# Antibody Fv variants against a Pseudomonadota ferredoxin

A phenylalanine at the entrance to a loop rich in cysteine and glycine is the most distinctive residue of this site on ferredoxin from Pseudomonadota. The binder is an antibody Fv. Every structure and binding outcome here is computed, and none is measured.

Target sequence: MPRGCKCKGHIMISVTFITNDNKVLQGPENSNLLRISLRGQGGIPFKCGGGLCGTCKCRIEQGQEHVDAVKPKERKHLSDEQIDQGYRMACQTFVNGDVSVSW

Starting design: VH: EVQLVQSGAEVKKPGASVKVSCKASGYTITDHPHHWVRQAPGQGLEWIGYIALYLEYETYARKFQGRVTMTADTSTSTVYMELSSLRSEDTAVYYCARLVDDSRPGLDYWGQGTLVTVSS VL: DVQVTQSPSSLSASVGDRVTITCRSSQSVRYSNGKYWLSWYLHKPGKAPQLLIYEYNRRASGVPDRFSGSGSGTDFTLTISSLQPEDFATYYCQQDSNNLYTFGQGTKVEIK

Modelled complex:
């Protein structure tokens, strides 16, 4: 369904966690990627959650157009080449459509 | 500059609950997970769990699941740990600690400890 | 759950001695970035614990260079090259695996 389809008052997006046997979890539009992973046991590793340590690095394999812009904090841990390849810090990434991620 | 100041010692009876506070200064508490660790007399350090406010996430060691709750009040920069159904073996010094400095991942700042004594 | 076991449980040593403490994890603590999330802490009665070593072999700020960490896989070592009077304390290793933290049982270093 395109954007604007609602179920019980909110728009849902899906995240496929490729590295965790393609587990699929859902969350509302504009959900934090790491938060979705933690609540549904998606498997993305983390230590700090605030973007300070770089532990939550992942790659957006599909749906890069559905994530928000790279944040300055992320550039402490990601090179320009990695960003071009779709790497993000999951704790800094918000999702507004279907995506798939690996790590 | 970074400081974690804990509430004072408590004496409790078995079956009661205790809520220990940990007031932070010098940083924003939503940017760091906060851990709780205890040491019973004659024992080693024992990890209880942590709270990560930015992620709305808490996790507890299996031994404490069902008896421990971690919360925070961002307006007072304070994190809390509540332990219920207290027993004599819960007598310990309870520490709060902050996870991670960017250059030193680990529990880098600790509160001074809070002695909780459980006795009849 | 990941278990960590320290050895020895206690030891007696003199100022100037080389001290070696080992820590064994029941599972690998290696993360996908190639780092080992294993830390060492010093703890004295009446004081909060102090971080000594992080990422298995890196000293925390202000920690003297007589402290060093080493290891790989599941086996890790804290070495104090020349024990000083202030080093008599209990030492703990601590691992982080899947957001679950486990301390070793501790190693008490006592004056001989």
């Amino acid at each position: 369904m395109p954007r604007g389809c609602k179920c019980k008052g909110h728009i849902m997006i899906s995240v496929t966690f490729i590295t965790n046997d393609n587990k699929v979890l859902q969350g509302p539009e504009n959900s934090n990627l790491l938060r979705i992973s933690l609540r549904g046991q998606g498997g993305i590793p983390f230590k700090c959650g605030g973007g300070l340590c770089g532990t939550c690095k992942c790659r957006i394999e599909q749906g890069q157009e559905h994530v928000d812009a790279v944040k300055p904090k992320e550039r402490k841990h990601l090179s320009d080449e990695q960003i071009d390849q779709g790497y993000r810090m999951a704790c800094q990434t918000f999702v507004n459509g279907d995506v798939s991620v690996s790590w | 500059e970074v400081q974690l100041v804990q509430s004072g010692a408590e004496v409790k009876k078995p079956g009661a609950s205790v809520k220990v506070s940990c007031k932070a200064s010098g940083y924003t508490i939503t940017d760091h997970p906060h851990h709780w660790v205890r040491q019973a007399p004659g024992q080693g350090l024992e990890w209880i769990g942590y709270i990560a406010l930015y992620l709305e996430y808490e996790t507890y060691a299996r031994k404490f699941q069902g008896r421990v709750t971690m919360t925070a009040d961002t307006s007072t920069s304070t994190v809390y740990m509540e332990l219920s159904s207290l027993r004599s073996e819960d007598t310990a010094v309870y520490y709060c600690a902050r996870l991670v400095d960017d250059s030193r991942p680990g529990l880098d700042y600790w509160g001074q400890g809070t002695l909780v004594t459980v006795s009849s | 759950d990941v278990q960590v076991t320290q050895s020895p449980s206690s030891l007696s040593a003199s100022v100037g001695d080389r001290v070696t403490i080992t820590c064994r994890s029941s599972q690998s603590v290696r993360y996908s970035n190639g780092k080992y999330w294993l830390s060492w802490y010093l703890h004295k009665p009446g004081k909060a614990p102090q971080l000594l070593i992080y990422e298995y072999n890196r000293r925390a700020s202000g920690v003297p260079d007589r402290f060093s960490g080493s290891g790989s896989g599941t086996d890790f070592t804290l070495t104090i090259s020349s024990l000083q009077p202030e080093d008599f304390a209990t030492y703990y290793c601590q691992q982080d695996s899947n957001n679950l933290y486990t301390f070793g049982q501790g190693t008490k270093v006592e004056i001989k």

The prefixes H: and L: mark the binder's heavy and light chains, and residues without a prefix belong to the target. Numbering is sequential along each chain.

1. H:Y57F removes the hydroxyl from a ring lying against Leu38 and Phe46, and H:P105D replaces a proline that grazes Lys47. The variant scores below the starting design. No reliable binding geometry emerges, so the contacts cannot show which replacement is responsible.

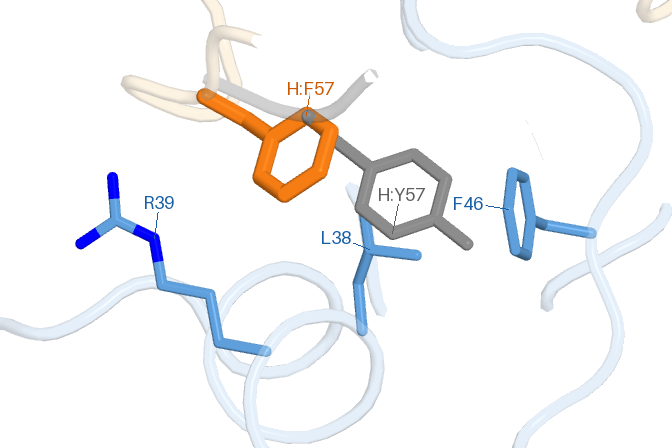
H:Y57F near Leu38, Arg39 and Phe46, with the old side chain gray, the new one orange and target residues blue. These views use one predicted model apiece and draw its polar contacts as dashes; only those that persist from model to model count as bonds in the text.

2. H:D31K reverses a charge at the fringe of Cys48, Gly50 and Leu52, while H:L99Q puts an amide where leucine rests on Lys47. Predicted affinity falls, and the binder's placement is uncertain. A new positive charge may suit this lysine-bearing surface poorly, though its effect is not isolated.

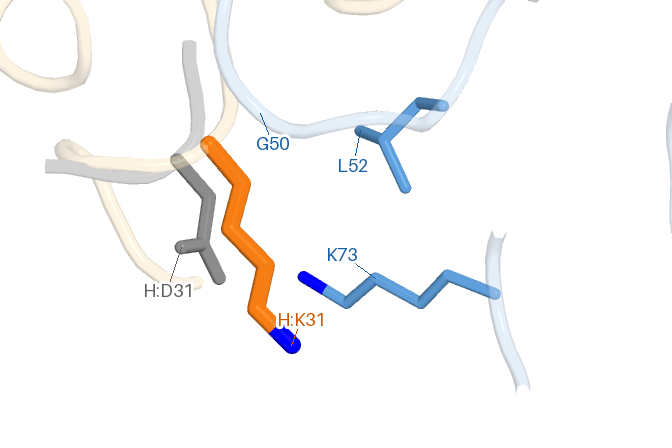
H:D31K laid onto the earlier design's pose, with Gly50, Leu52 and Lys73.

3. H:P105W enlarges the proline beside Lys47, and L:D96E lengthens the aspartate that forms a salt bridge with that lysine. Together they are predicted to impair binding. The complex is poorly defined, so crowding around Lys47 is only a possible explanation.

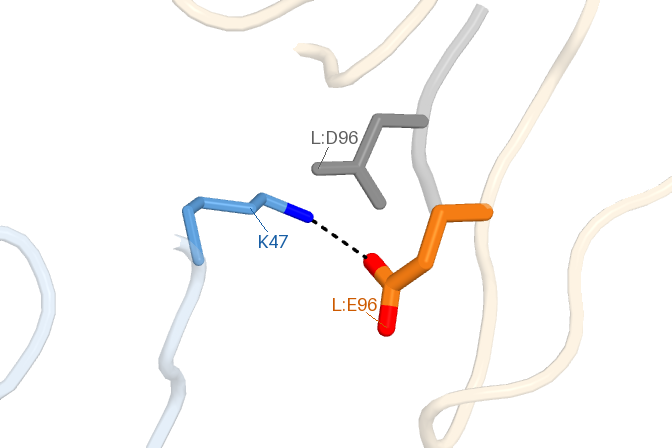
L:D96E beside Lys47.

4. H:Y50M exchanges an aromatic ring resting on Phe46 for a flexible thioether. Predicted affinity is essentially unchanged, and the starting design is retained. Methionine still meets Phe46, suggesting that either side chain can supply the nonpolar surface. Elsewhere, losses include the salt bridge from H:Asp102 to Lys76.

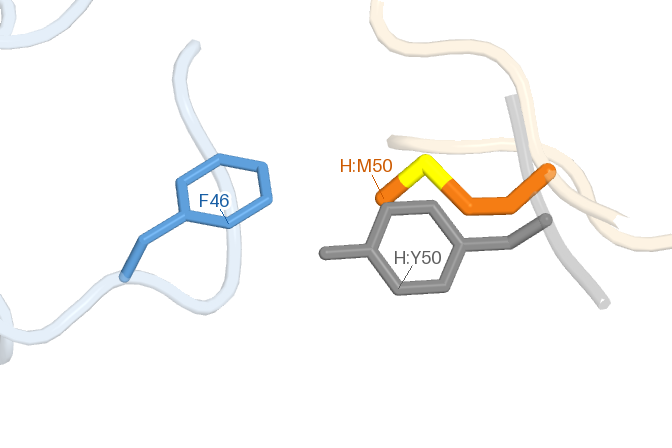
H:Y50M beside Phe46.

5. H:Y57F again trims the tyrosine on Leu38 and Phe46, now with H:L99D at the leucine touching Lys47. This pair scores below the starting design and yields no dependable arrangement. An acid near lysine might form a salt bridge, but could also pay heavily for shedding water. Neither replacement is tested alone.

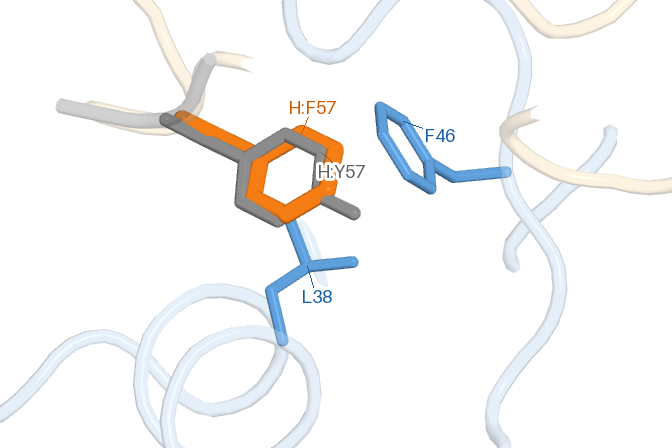
H:Y57F overlaid on the earlier design's pose, with Leu38 and Phe46.

6. H:H32Y replaces the histidine against Leu52. H:Y54H replaces a tyrosine that touches Gly49 and makes backbone-involving hydrogen bonds with Arg35 and Cys91, and L:N33D changes a residue without lasting target contact. The combination is predicted to diminish binding. Its geometry is too uncertain to reveal why.

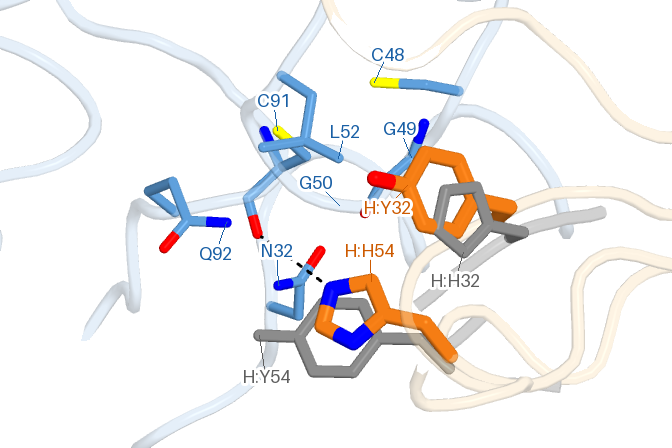
H:Y54H and H:H32Y among target residues including Gly49, Leu52 and Cys91.

7. H:D102F puts a phenyl ring in place of the aspartate that touches Leu52 and pairs with Lys76. Predicted affinity drops, and the binder has no well-defined position. Losing the charge pair may contribute, as may the added bulk beside the target loop.

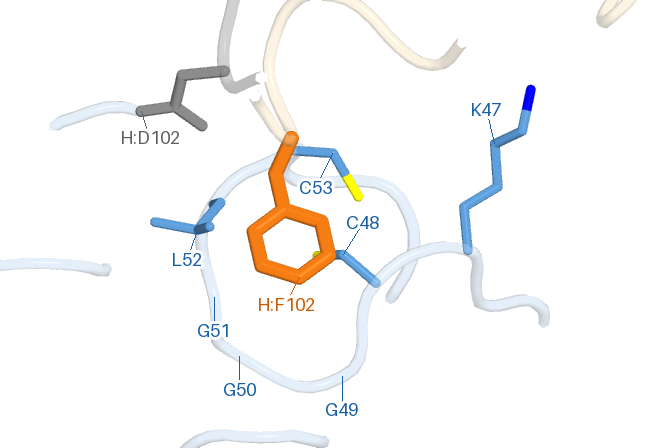
H:D102F laid onto the earlier design's pose, with the loop from Lys47 to Cys53.

8. H:L55N changes a leucine nestled among Leu34, Leu38, Phe46 and Gly49. The replacement is predicted to impair binding, leaving the starting design as the best design so far. No trustworthy complex results. Asparagine is close to leucine in size but polar, so this patch probably favors a hydrocarbon side chain.

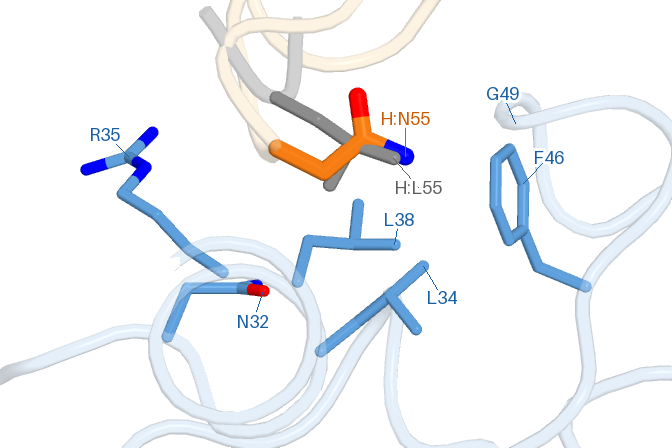
H:L55N with target residues including Leu34, Leu38, Phe46 and Gly49.

9. H:P33L replaces the CDR-H1 proline lying against Cys48. Predicted affinity rises, and this becomes the best design so far. Leucine keeps Cys48 and also reaches Phe46. Nearby, H:Leu55 trades Leu38 and Phe46 for Cys91, and H:Tyr57 gains Arg39. The longer nonpolar side chain probably covers the loop better, and replacing proline also frees a backbone NH for hydrogen bonding.

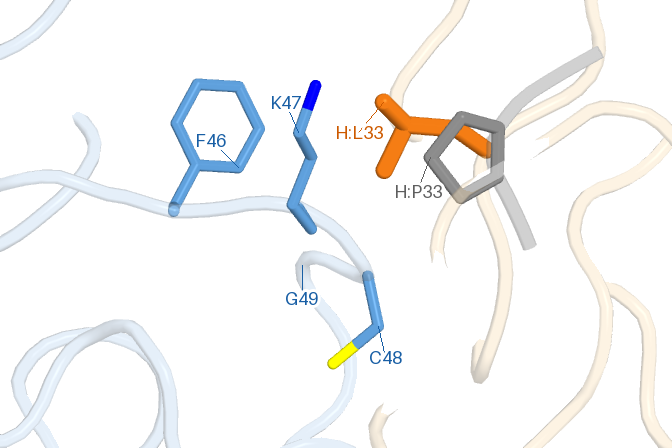
H:P33L beside Phe46, Lys47, Cys48 and Gly49.

10. H:D31T removes an aspartate now paired with Lys73, and H:D102I removes one that skims Leu52 and Cys53. The variant scores below the best design so far. The binder shifts, bringing H:Ile102 against Leu38 while H:Thr31 only brushes Cys48 and Gly49. One or both acids may help orient the Fv on this basic surface.

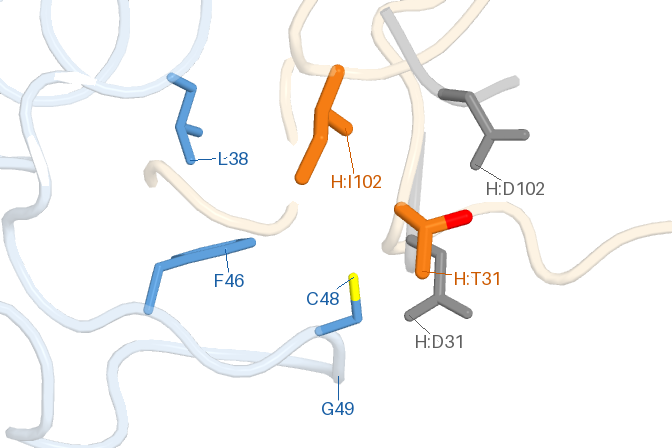
H:D102I and H:D31T with Leu38, Phe46, Cys48 and Gly49, the old binder laid onto the new pose.

11. H:L33P restores proline where leucine contacts Phe46 and Cys48. H:Y54K replaces a tyrosine loosely touching Gly49, Gln92 and their surroundings, and H:S103T alters a serine grazing Cys53. Predicted affinity falls sharply, with no credible placement of the binder. Undoing variant 9 probably contributes, although the other replacements may add to the loss.

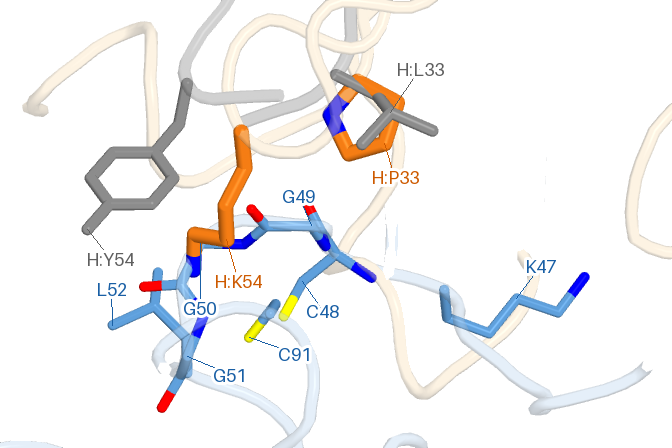
H:Y54K and H:L33P laid onto the earlier design's pose, with Lys47 through Leu52 and Cys91.

12. L:N99L makes a CDR-L3 asparagine on Phe46 nonpolar. It is predicted to diminish binding. Leucine reaches Phe46, Lys47 and Cys48, but the binder moves: H:Asp31 loses Lys73, H:His32 loses Leu52 and H:Leu33 loses Phe46. The local gain appears to come at the expense of CDR-H1.

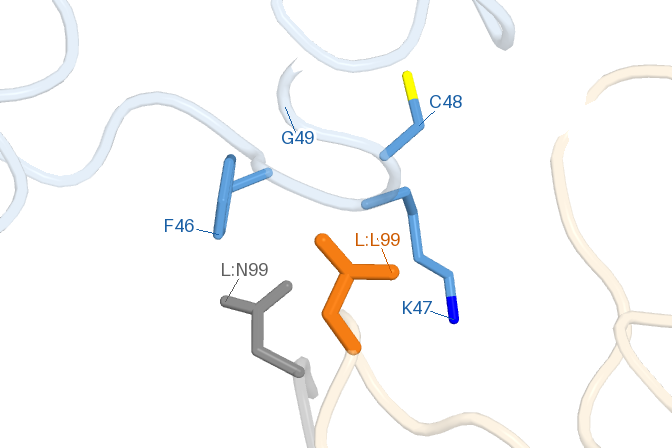
L:N99L with Phe46 through Gly49, the old binder laid onto the new pose.

13. H:Y57L shortens the side chain spanning Leu38 and Arg39, and H:D101F replaces an aspartate at the edge of Leu52. The result scores below the best design so far. H:Leu57 retains only Arg39, while H:Phe101 meets Lys47 as H:Leu99 and H:Pro105 leave it. The new ring may merely substitute for existing packing, without making up for the loss at Leu38.

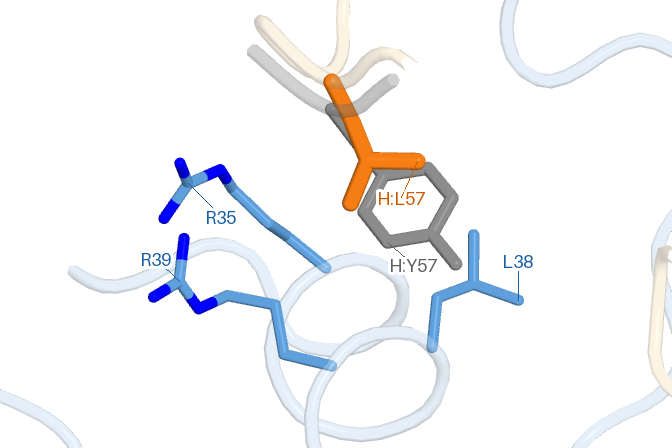
H:Y57L near Arg35, Leu38 and Arg39.

14. H:E56Y replaces a glutamate salt-bridged to Arg35, and L:S32Y enlarges a CDR-L1 serine with no persistent target contact. The pair is predicted to boost binding, and both are carried forward. H:Tyr56 only grazes Arg35, whereas L:Tyr32 lies against Pro45 and Trp103. Aromatic rings pack well on proline and tryptophan, making that patch a plausible source of the gain, though the replacements are not separated.

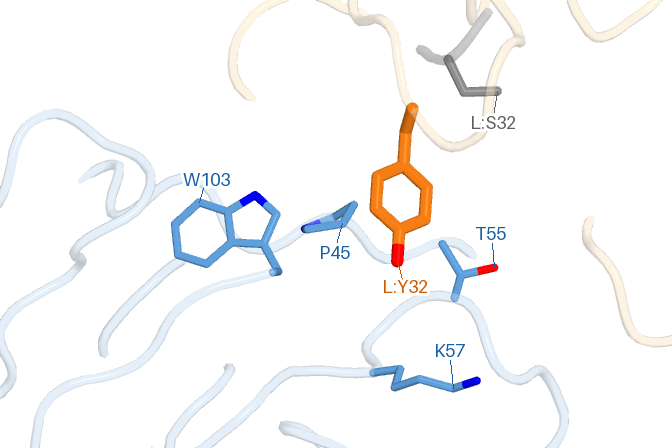
L:S32Y with Pro45, Thr55, Lys57 and Trp103.

15. H:L53P changes a CDR-H2 leucine that has no stable contact with the target, and H:Y56E returns glutamate where tyrosine brushes Arg35. Predicted affinity rises, giving a new best design so far. Proline likewise finds no lasting partner and glutamate only skims Arg35, while H:Leu55 regains Cys91. These contacts explain little. Proline may shape the loop, or the restored charge may complement nearby arginines.

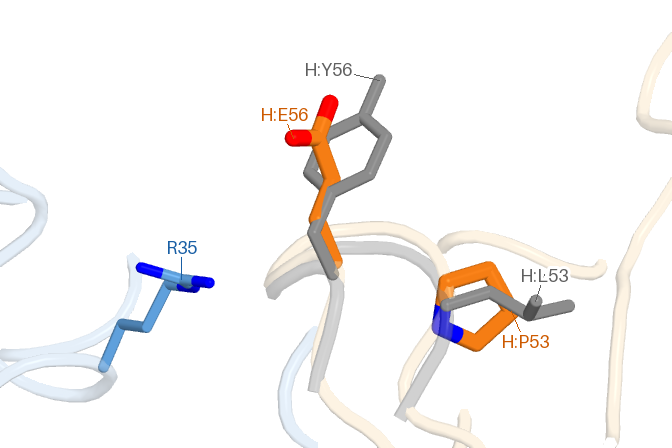
H:Y56E and H:L53P with Arg35.

16. L:Y32F removes the hydroxyl from the ring on Pro45, and L:N98S shortens an asparagine lacking a regular partner. L:N99I replaces an asparagine that now touches Leu38 and hydrogen-bonds to its backbone. The variant scores far below the best design so far. L:Phe32 disengages, L:Ser98 meets Phe46 and L:Ile99 scarcely reaches Leu38. L:Trp37 also loses Pro45 and Phe46, and L:Glu55 loses its salt bridge to Lys47. Removing these polar groups may unseat the light chain, with each replacement's share unknown.

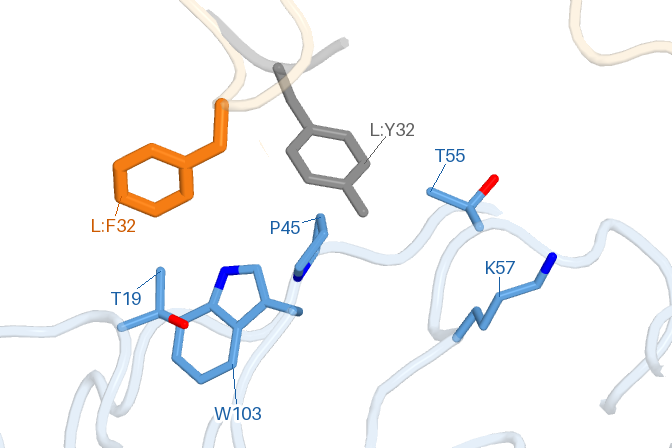
L:Y32F with target residues including Pro45, Thr55 and Trp103.

17. H:Y54N replaces the ring against Gln92, H:S103K lengthens the serine on Leu52, and L:N98S again shortens the unengaged asparagine. The set is predicted to impair binding. H:Asn54 hydrogen-bonds to the Gly49 backbone, H:Lys103 touches Cys53 and L:Ser98 finds no steady partner. The new bond may not repay the lost aromatic surface, or the added positive charge may be unfavorable.

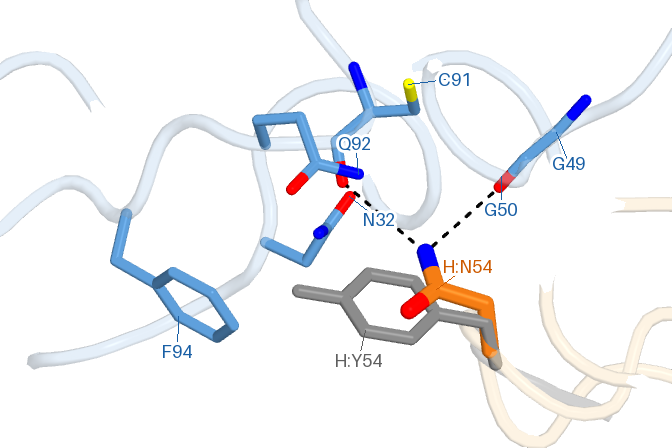
H:Y54N with target residues including Gly49, Gly50, Cys91 and Gln92.

18. H:H32M replaces the histidine on Leu52, H:D101Y changes an aspartate currently without firm contact, and L:R30Y replaces an arginine skimming Gly43, Ile44 and Pro45. The variant is predicted to improve binding and is kept. H:Met32 spans Cys48 and Leu52, H:Tyr101 lies against Lys47 and Cys53, and L:Tyr30 stays peripheral. L:Asn98 and L:Asn99 gain hydrogen bonds to the backbone of Ile44 and Phe46, respectively. Broader coverage of the loop probably helps, but no single replacement can be credited.

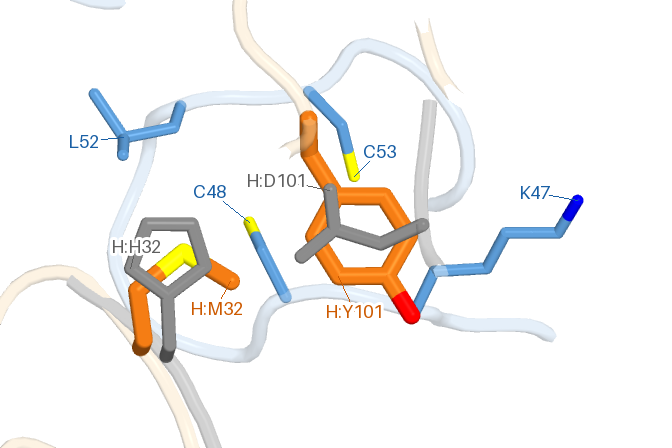
H:H32M and H:D101Y with Lys47, Cys48, Leu52 and Cys53.

Variant 18 is the best design overall, with predicted affinity far above that of the starting design. It carries H:H32M, H:P33L, H:L53P, H:D101Y, L:R30Y and L:S32Y, and its interface is modelled with confidence.

Final design: VH: EVQLVQSGAEVKKPGASVKVSCKASGYTITDMLHHWVRQAPGQGLEWIGYIAPYLEYETYARKFQGRVTMTADTSTSTVYMELSSLRSEDTAVYYCARLVYDSRPGLDYWGQGTLVTVSS VL: DVQVTQSPSSLSASVGDRVTITCRSSQSVYYYNGKYWLSWYLHKPGKAPQLLIYEYNRRASGVPDRFSGSGSGTDFTLTISSLQPEDFATYYCQQDSNNLYTFGQGTKVEIK

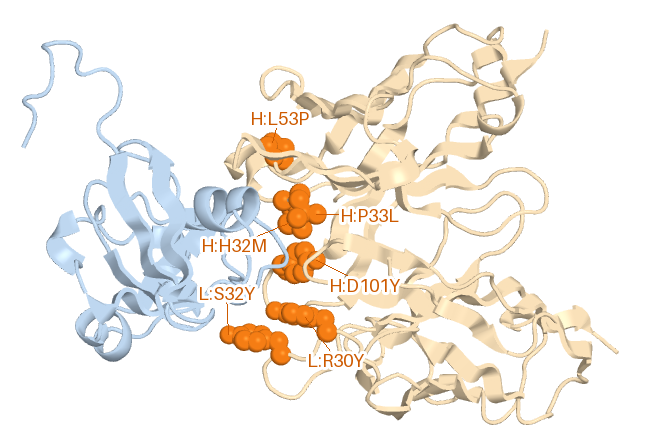
The whole final complex, with the target pale blue, the binder pale orange and side chains that differ from the start as orange spheres.

The predictions favor a binder that covers the loop from Pro45 to Cys53 with nonpolar and aromatic side chains. H:Leu33 has the clearest support, since it helps on its own. In the final model it contacts Phe46 and Cys48 and forms a backbone-to-backbone hydrogen bond with Cys48. H:Met32 on Cys48 and Leu52, H:Tyr101 on Lys47 and Cys53, and L:Tyr32 on Pro45 and Trp103 extend that cover, though each arrives alongside other replacements. L:Trp37 adds a ring against Pro45 and Lys47, and H:Tyr50 meets Phe46, where methionine does about as well in the starting design. Beside the loop, the models favor aliphatic H:Leu55 against Leu34, Gly49 and Cys91, flanked by the rings of H:Tyr54 and H:Tyr57.

Polar groups are favored where they have specific partners: H:Asp31 with Lys73, L:Glu55 with Lys47, and L:Asn98 and L:Asn99 with the target backbone. The predictions argue against proline in place of H:Leu33, asparagine in place of H:Leu55, and hydrophobic replacements for L:Asn99 or H:Asp102. Variants that add lysine also fare poorly against this basic site, although never with that replacement alone. Extra local packing appears worthwhile only when the rest of the interface keeps its hold.